A lone tyrosine stands out at this site. It shares a helical surface with two alanines and a glycine, so its ring is the most distinctive feature a partner can grip. It offers both an aromatic face and a polar hydroxyl, and a binder can use either. The target is a phage tail assembly protein from Enterobacterales, and the sequence shown may be only one domain of it. The binder is a small protein of 72 residues. All structures here, and all changes in binding, are computed predictions, not laboratory measurements.

Target sequence: MEKHALLYGVKVGDKVHTDFMVRIPVVRDTIEALRLTDEACGTTEGAAAGMYYRVAVMAQAITALGDLPKEAITPELLLDELNDDDFDIIDAQIEAIKKKRMDSNSSSAVTEPSSSPSDGTASASSKSAE

Starting binder sequence: SLEEEAELYAIASILNTRMLRYFRREGDREMYEFVEEDYQRFQRAFQRFLRENPDMNPLVEELFRRYRRRQQ

Predicted starting complex, target first:
């Protein structure tokens, strides 16, 4: 994985951390981000909850931020210390990795779900989510 | 355990659907598209899990009923 640079960096104590590495979030990151959002905000509805969720997904995706330990890369740290321009830099890098993987996969056999018949699959989420 | 995995999927499904519906209702296209991309990936994984573990369907349905009642 290649290191990338933030414009302003994240200040922790007297250090400003400017290098980062990311990976593509996976489904377990989504599950964890939703749980964290519900704990922190009491809901996943609302603009504040949405912002928290987005930051939580990013915190899961960051594999390195300066020399911070992974456990210090929390949604709260990012909400408090990550500049808007730097958020966009990290987000753009995640999207770039996703796009590169999709271009590679589309050159050959697509990673299709092995189960084509998926009738009734939407019903599990629609009944309770209101 | 398998039951724990089922519970994680069920709770996440409820939370994700509520978030998606909020941004759809508010007309926040950027947040809706962001959340919807995650939602689609999650839903494919969830449905695969249920197909591979059909014994978990009753537990998931019970969890949906429990969490909907609790949130009202």
């Amino acid at each position: 994985m290649e290191k990338h640079a933030l414009l302003y960096g994240v200040k922790v104590g007297d250090k400003v951390h400017t290098d980062f590495m990311v990976r593509i979030p996976v489904v377990r990151d989504t599950i964890e981000a939703l749980r964290l959002t519900d704990e922190a905000c009491g809901t996943t509805e609302g603009a504040a909850a949405g912002m928290y969720y987005r930051v939580a997904v990013m915190a899961q995706a960051i594999t390195a931020l300066g020399d911070l330990p992974k456990e210090a890369i929390t949604p709260e740290l990012l909400l408090d210390e990550l500049n808007d321009d730097d958020f966009d830099i990290i987000d753009a890098q995640i999207e770039a990795i996703k796009k590169k993987r999709m271009d590679s996969n589309s050159s050959s056999a697509v990673t299709e779900p092995s189960s084509s018949p998926s009738d009734g699959t939407a019903s599990a989420s629609s009944k309770s989510a209101e | 355990s398998l039951e724990e995995e089922a519970e994680l999927y069920a709770i996440a499904s409820i939370l994700n659907t509520r978030m998606l519906r909020y941004f759809r209702r508010e007309g926040d296209r950027e947040m809706y598209e962001f959340v919807e991309e995650d939602y689609q990936r999650f839903q494919r994984a969830f449905q695969r899990f249920l197909r591979e573990n059909p014994d978990m369907n009753p537990l998931v349905e019970e969890l949906f009923r429990r969490y909907r009642r609790r949130q009202q």

The distinctive residue is target Tyr53. Around it lie greasy side chains (Val27, Ile31, Leu34, Val57), a tight turn through Thr44, Glu45 and Gly46, the small residues Ala47, Ala49 and Gly50, and the positive charges of Arg54 and Lys98. The starting binder meets this surface with its first two helices. On helix 1, Leu15 lies against target Leu34, Asp38 and Thr44, while Tyr22 and Phe23 cover the turn and the small residues beyond it. On helix 2, Phe34 rests on target Tyr53 and Arg54, and Phe42 meets target Ile31. Each candidate below changes the best design so far, called the reference, and replaces it only if it is predicted to bind better.

The first candidate combines p.Arg21Ser, p.Tyr22His and p.Arg51Ser. Tyr22, on helix 1, lies over target Glu45 and Gly46; Arg21 and Arg51 have no lasting contact with the target. With p.Arg21Ser, p.Tyr22His and p.Arg51Ser, the overall complex is predicted to be more loosely bound. The starting design remains the reference. His22 still covers Glu45 and Gly46, and its side chain even gains a hydrogen bond to the backbone of Gly46. The visible contacts therefore do not explain the loss, and the three mutations cannot be separated.

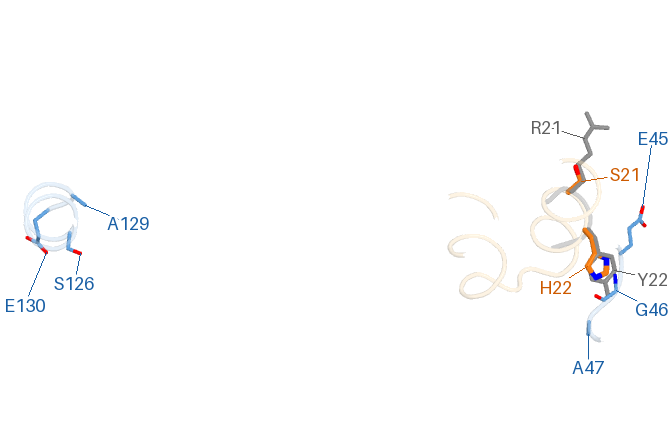
Close-up of p.Tyr22His and p.Arg21Ser, with the old side chains in gray, the new ones in orange and target residues, including Glu45, Gly46 and Ala47, in blue. Only one of the repeated predictions is pictured each time, with dashes for its possible hydrogen bonds; the description keeps to bonds found in a majority of the models.

The next candidate pairs p.Leu8Asp with p.Phe34Tyr. Leu8, on helix 1, touches target Ile31; Phe34, on helix 2, rests on target Tyr53 and Arg54. The affinity of the p.Leu8Asp, p.Phe34Tyr variant probably rises above the running best, and both mutations are carried forward. Asp8 now forms a salt bridge with target Arg28, and Tyr34 keeps its predecessor's contacts. The new pairing of opposite charges may help, but the two mutations came together and neither can claim the gain.

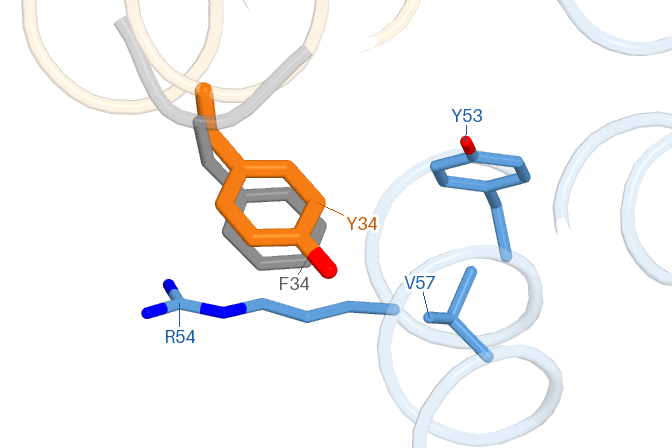
Close-up of p.Phe34Tyr beside target Tyr53, Arg54 and Val57.

A single mutation follows: p.Ile14Phe, on helix 1. Ile14 has no lasting contact with the target. p.Ile14Phe: a worse binder, by prediction, so the reference stands. Phe14 does not reach the target either, but the binder's pose shifts, and Arg18 gains a salt bridge with target Glu45 that does not make up the difference. A likely reason is size: the bulkier ring may disturb how the binder sits, even from a position outside the contact surface.

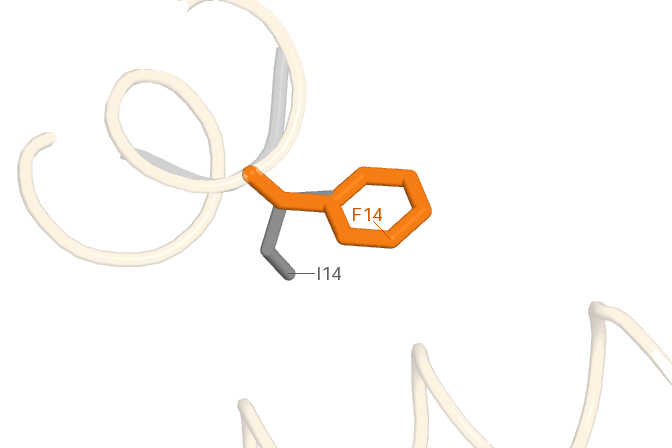
Close-up of p.Ile14Phe, where no target residue is close enough to be drawn.

The next candidate carries p.Asp8Ser, p.Leu15Thr and p.Tyr34Glu. In the reference, Asp8 pairs with target Arg28. Leu15 lies against target Leu34, Asp38 and Thr44, and its backbone hydrogen-bonds to Thr44. Tyr34 rests on target Tyr53 and Arg54. Due to p.Asp8Ser, p.Leu15Thr and p.Tyr34Glu, the interaction is predicted to be severely undermined, and none of the three is kept. The model does not settle on a trustworthy pose, so no new contacts can be read. The candidate gives up a charge, a greasy side chain and an aromatic ring at once, which plausibly costs a great deal, though the shares are unknown.

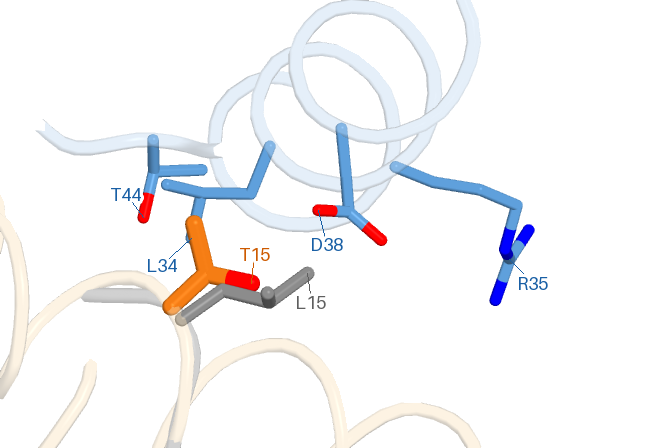
Close-up of p.Leu15Thr, with the variant laid onto the earlier design's pose, near target Leu34, Arg35, Asp38 and Thr44.

Now p.Asp38His is tried alone. Asp38, on helix 2, hydrogen-bonds to target Tyr53. Entry for p.Asp38His; relative to the running best, predicted binding persists essentially unchanged, and the reference keeps Asp38. His38 turns up against target Pro25 instead of Tyr53. Binder Val35 now touches Tyr53, while Met19 loses its contact with target Leu34. These gains and losses may roughly cancel.

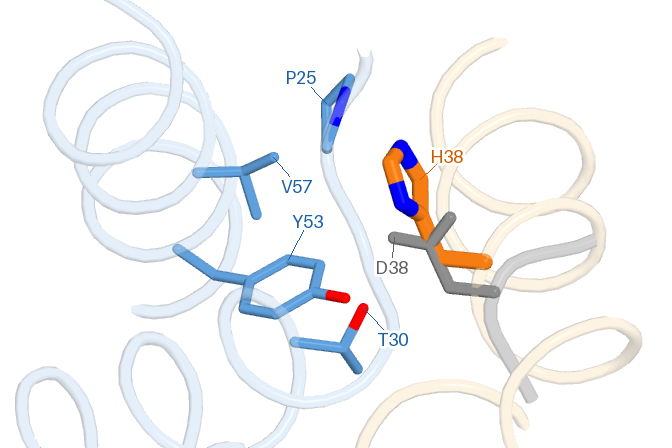
Close-up of p.Asp38His near target Pro25, Thr30, Tyr53 and Val57.

The next candidate joins p.Asn16Leu, p.Thr17Ala and p.Tyr67Glu. Asn16, on helix 1, lies against target Leu34. Thr17, beside it, and Tyr67, on helix 3, have no lasting contact with the target. The thing to know about p.Asn16Leu, p.Thr17Ala and p.Tyr67Glu is that together they are predicted to strengthen the interaction with the target, and all three join the reference. Leu16 still meets target Leu34, now with a greasy side chain in place of a polar one. That better match is a reasonable guess at the cause, but the other two mutations may contribute.

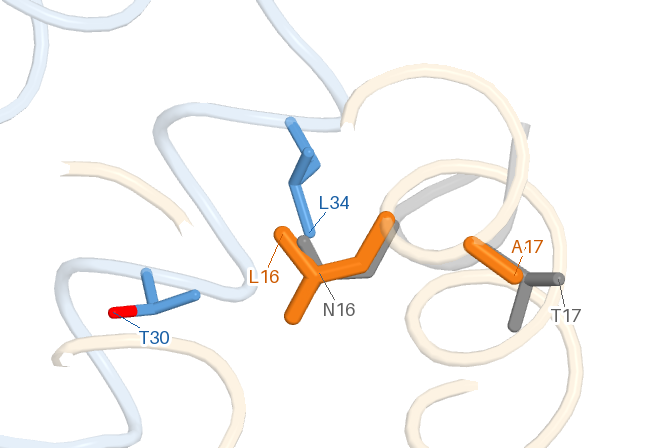
Close-up of p.Asn16Leu and p.Thr17Ala near target Thr30 and Leu34.

Helix 1 changes again with p.Tyr22Gly and p.Phe23Tyr, alongside p.Phe64Ile on helix 3. Tyr22 covers target Glu45 and Gly46, Phe23 rests on target Ala47 and Gly50, and Phe64 has no lasting contact with the target. With p.Tyr22Gly, p.Phe23Tyr and p.Phe64Ile, the overall complex seems far more loosely bound in the prediction, and the reference is unchanged. Gly22 has no side chain to cover the turn. Tyr23 hydrogen-bonds to the backbone of Gly50 but no longer rests on Ala47, and Arg18 gains a salt bridge with target Glu45. Lost aromatic cover at position 22 is one plausible cause among the three changes.

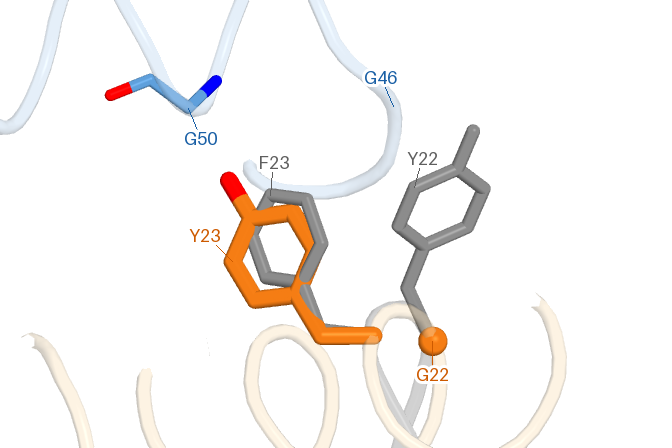
Close-up of p.Phe23Tyr and p.Tyr22Gly, with the old binder laid onto the new pose, near target Gly46 and Gly50.

The following candidate makes one small swap, p.Leu15Ile. Leu15 lies against target Leu34, Asp38 and Thr44, with a backbone hydrogen bond to Thr44. The affinity of the p.Leu15Ile variant probably sinks far below the running best, and Leu15 stays. Ile15 still touches Leu34 and Thr44 but loses Asp38 and the backbone hydrogen bond. Elsewhere, Tyr9 and Ala12 lose target Ile31 and Arg18 loses Glu45, while Leu16 reaches Thr30 and Phe42 reaches Val27. The two side chains are equally greasy, so the difference probably lies in shape.

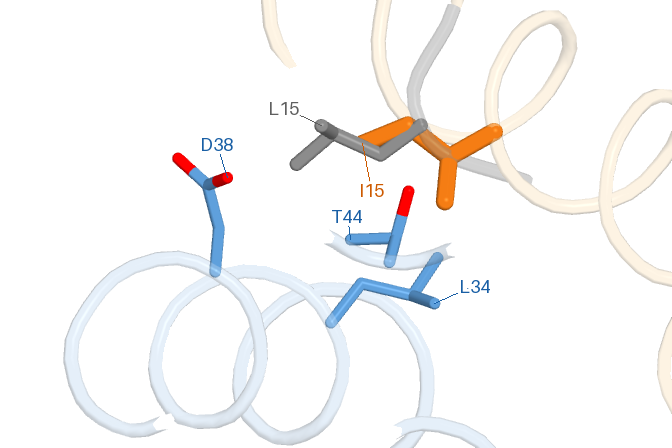
Close-up of p.Leu15Ile near target Leu34, Asp38 and Thr44.

Helix 2 takes the next set: p.Glu30Ala, p.Met31Leu and p.Val35Phe. Glu30 forms a salt bridge with target Arg54, Met31 touches target Gly50, and Val35 has no lasting contact. p.Glu30Ala, p.Met31Leu and p.Val35Phe: a much worse binder, by prediction, and the reference holds. Ala30 cannot pair with Arg54, and Leu31 only grazes that residue. Phe35 does gain contact with target Gly50, Tyr53 and Arg54, but Tyr34 loses Tyr53. The large new ring may be crowding out the older one, although the lost charge pair could matter as much.

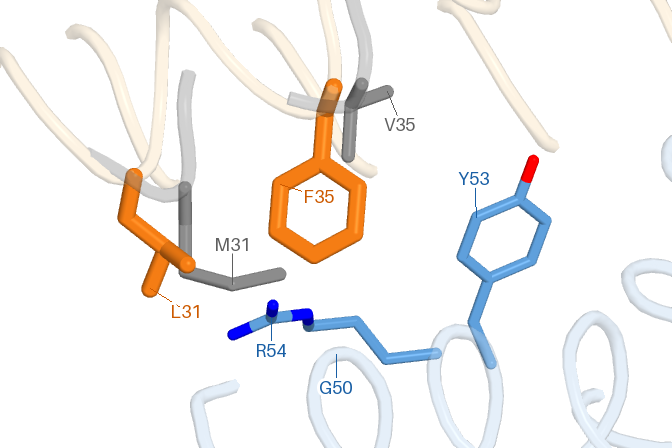
Close-up of p.Val35Phe and p.Met31Leu near target Gly50, Tyr53 and Arg54.

p.Asp38His returns, this time in a reference that carries Leu16, Ala17 and Glu67. Asp38 again hydrogen-bonds to target Tyr53. Due to p.Asp38His, the interaction is predicted to be reinforced, and His38 enters the reference. Now His38 keeps a hydrogen bond to Tyr53 and also lies against Tyr53 and Val57. An aromatic ring that can also hydrogen-bond seems well suited to a tyrosine. The earlier, neutral result suggests that the benefit depends on the surrounding sequence and pose.

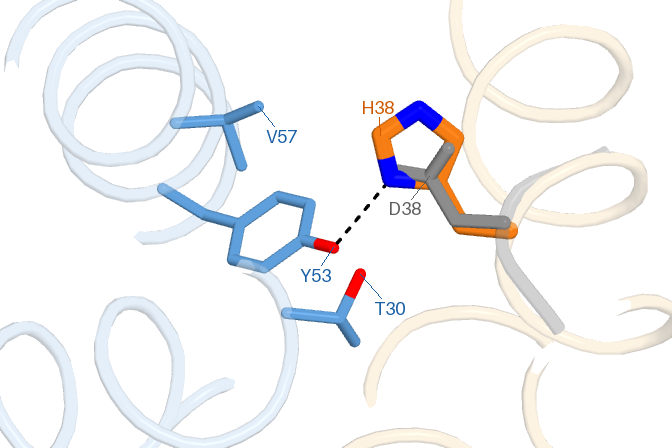
Close-up of p.Asp38His near target Thr30, Tyr53 and Val57.

Another single mutation, p.Phe42Tyr, adds one hydroxyl on helix 2. Phe42 rests on target Ile31. Entry for p.Phe42Tyr; relative to the running best, predicted binding deteriorates sharply, and Phe42 remains. Tyr42 still meets Ile31 and adds Val27, yet the pose shifts. The contact pattern alone does not account for so large a drop; a polar hydroxyl placed among greasy side chains may be the problem.

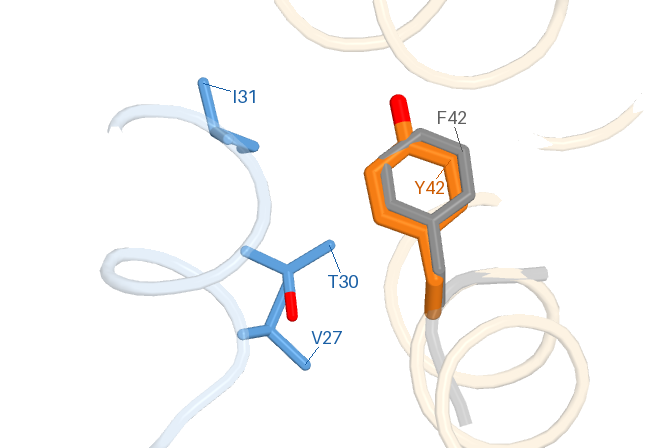
Close-up of p.Phe42Tyr near target Val27, Thr30 and Ile31.

p.Leu15Ile comes back in the company of p.Glu30Thr. Leu15 has the same contacts with target Leu34, Asp38 and Thr44 as before, and Glu30 pairs with target Arg54. The thing to know about p.Leu15Ile with p.Glu30Thr is that it is predicted to weaken the interaction with the target greatly; neither is adopted. Ile15 again loses Asp38 and the backbone hydrogen bond to Thr44, and Thr30 scarcely reaches Arg54. The result agrees with the earlier test of Ile15 alone, while the share due to Thr30 stays open.

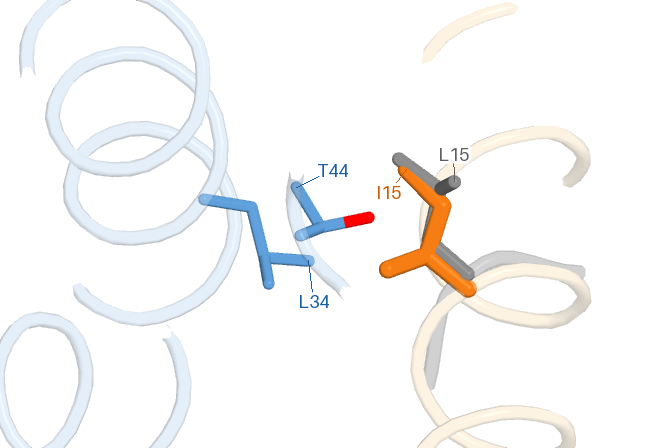
Close-up of p.Leu15Ile, with the old binder laid onto the new pose, near target Leu34 and Thr44.

Next come two mutations that preserve charge, p.Asp8Glu and p.Arg44Lys. In the present reference Asp8 merely grazes target Ile31, and Arg44, on helix 2, has no lasting contact. With p.Asp8Glu and p.Arg44Lys, the overall complex seems about as tightly bound, according to the prediction, and the reference is kept. Glu8 forms a salt bridge with target Arg28, and the pose shifts. The extra charge pair brings no visible net benefit, perhaps because it lies near the edge of what matters here.

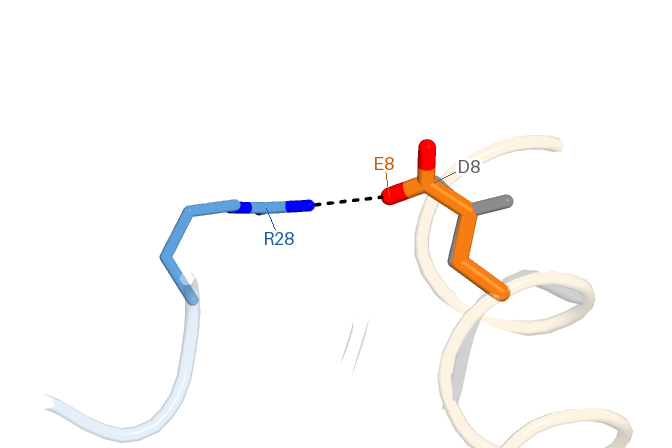
Close-up of p.Asp8Glu, with the old binder laid onto the new pose, near target Arg28.

p.Tyr34Gln tests position 34 by itself. Tyr34 rests on target Tyr53 and Arg54. The affinity of the p.Tyr34Gln variant probably sinks far below the running best, so Tyr34 stays. Gln34 hydrogen-bonds to Arg54 but leaves Tyr53, and the pose shifts, with Met31 now touching Arg54. Losing the aromatic ring beside Tyr53 is the likely cost, and one polar contact does not appear to repay it.

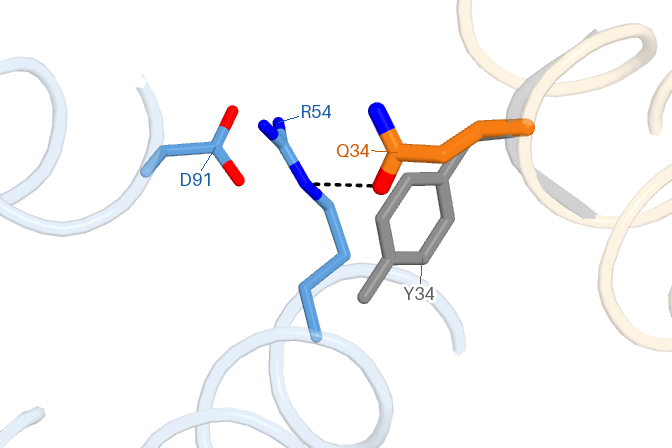
Close-up of p.Tyr34Gln, with the old binder laid onto the new pose, near target Arg54 and Asp91.

The next candidate changes three contact residues: p.Leu16Tyr, p.Tyr22Arg and p.Tyr34Phe. Leu16 meets target Leu34, Tyr22 covers target Glu45 and Gly46, and Tyr34 rests on target Tyr53 and Arg54. p.Leu16Tyr, p.Tyr22Arg and p.Tyr34Phe: a far worse binder, by prediction, and all three are set aside. On paper the contacts look rich. Tyr16 hydrogen-bonds to target Thr30 and Tyr53, Arg22 forms a salt bridge with Glu45, and Phe34 keeps its predecessor's neighbors. But the pose shifts and Phe23 loses Ala47. The larger side chain at position 16 may force that movement, though the contacts do not prove it.

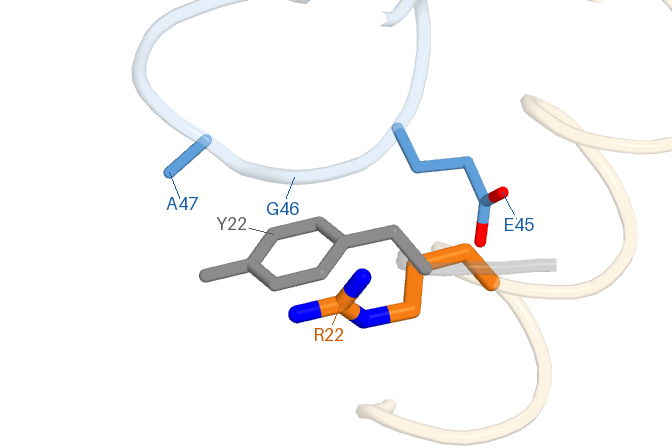
Close-up of p.Tyr22Arg near target Glu45, Gly46 and Ala47.

p.Leu16Gly, p.Arg41His and p.Phe42Tyr are combined next. Leu16 meets target Leu34, Arg41 lies along target Val27 with its charge near that of Lys98, and Phe42 rests on target Ile31. Due to p.Leu16Gly, p.Arg41His and p.Phe42Tyr, the interaction is predicted to be undermined, and the reference does not change. Gly16 and His41 hardly touch their former partners, whereas Tyr42 reaches Val27, Ile31 and Leu34. The pose shifts and Phe23 again loses Ala47. Removing the greasy side chain at position 16 may contribute, but so may either partner.

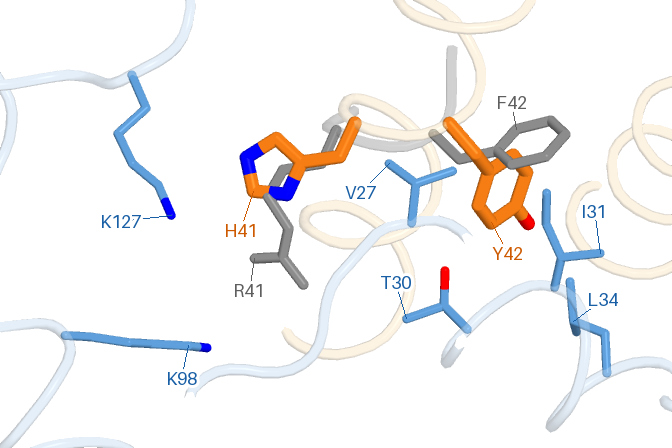
Close-up of p.Phe42Tyr and p.Arg41His near target Val27, Thr30, Ile31, Leu34 and Lys98.

p.Leu16Gly then appears with p.His38Arg. Leu16 touches target Leu34, while His38 hydrogen-bonds to target Tyr53 and lies against Tyr53 and Val57. Entry for p.Leu16Gly and p.His38Arg; relative to the running best, predicted binding deteriorates, and both original residues stay. Arg38 keeps Val57 but loses Tyr53, and its positive charge sits near that of target Lys98. Repulsion between like charges is a plausible part of the cost, alongside the side chain missing at position 16.

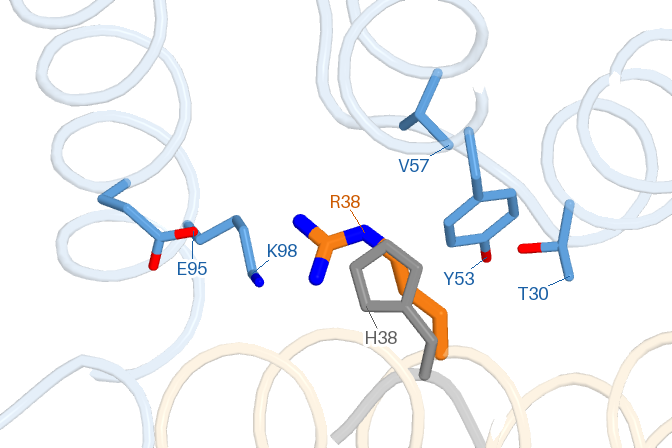
Close-up of p.His38Arg near target Thr30, Tyr53, Val57, Glu95 and Lys98.

The last candidate pairs p.Met19Arg with p.Phe23Tyr on helix 1. Met19 touches target Thr44 and Tyr53, and Phe23 rests on target Ala47 and Gly50. The thing to know about p.Met19Arg with p.Phe23Tyr is that it is predicted to weaken the interaction with the target greatly, so neither is kept. Arg19 and Tyr23 both gain side-chain hydrogen bonds to the target's backbone, Arg19 at Thr44 and Tyr23 at Gly46 and Gly50. Yet Phe23's contact with Ala47 is gone, and Leu15 loses Asp38 and its backbone hydrogen bond to Thr44. Adding polar groups to a largely greasy contact may cost more than the new bonds return.

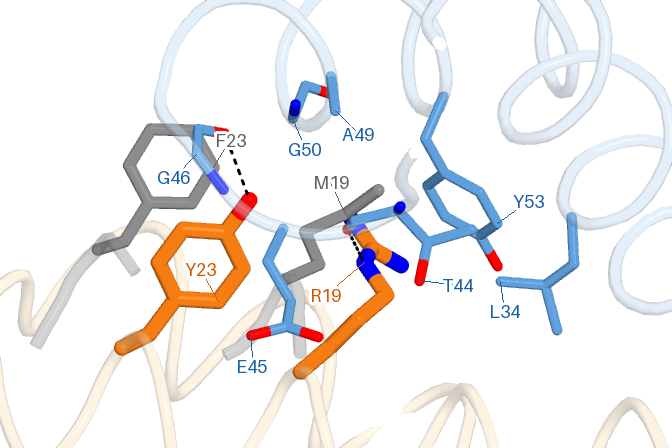
Close-up of p.Met19Arg and p.Phe23Tyr near target residues including Thr44, Gly46, Ala49, Gly50 and Tyr53.

The best design overall is therefore the reference that gained p.Asp38His on its second test. It carries p.Leu8Asp, p.Asn16Leu, p.Thr17Ala, p.Phe34Tyr, p.Asp38His and p.Tyr67Glu, and it is predicted to bind far better than the starting design.

Final binder sequence: SLEEEAEDYAIASILLARMLRYFRREGDREMYEYVEEHYQRFQRAFQRFLRENPDMNPLVEELFRRERRRQQ

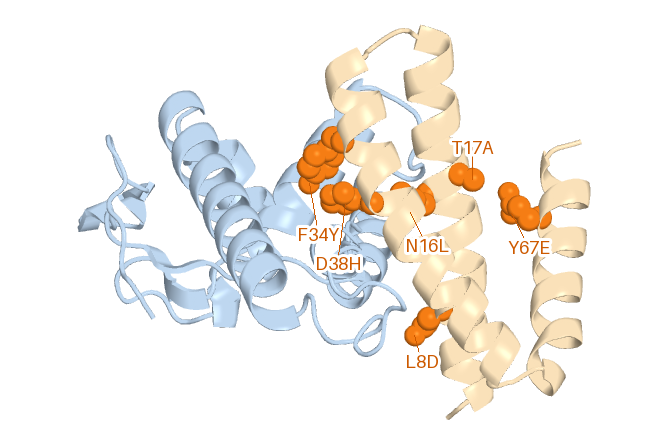
The whole final complex, with the target in pale blue, the binder in pale orange and the side chains that differ from the start as orange spheres.

What this target wants, as far as the predictions show, is a greasy and aromatic face with a few well-placed polar groups. The firmest lessons come from mutations tested alone. Position 15 favors leucine; even isoleucine is predicted to cost a great deal. Position 42 favors phenylalanine over tyrosine, beside target Ile31. Position 34 needs an aromatic ring against target Tyr53 and Arg54; glutamine fails there, but whether tyrosine beats phenylalanine is never isolated. Position 38 suits histidine, which can meet Tyr53 in two ways, provided the surrounding sequence lets it.

Other preferences are more tentative, because mutations came together. Leucine at position 16 looks favorable against target Leu34, while glycine and tyrosine appear only in weaker candidates. Tyr22 and Phe23 seem worth keeping over the turn and the small residues, as does Met19 near Thr44 and Tyr53. Glu30 and Glu37 offer negative charge to target Arg54 and Lys98, though Glu37 is never varied. At position 8, aspartate and glutamate look interchangeable.

The predictions advise against extra positive charge near Lys98, polar swaps within the greasy contacts, and bulk that shifts the pose, even at a position such as 14 that never touches the target. They also counsel caution in reading contacts: several candidates gain hydrogen bonds or salt bridges and are still predicted to bind worse. A new bond seems to help only when the fit around Leu15, Tyr34 and Phe42 is preserved.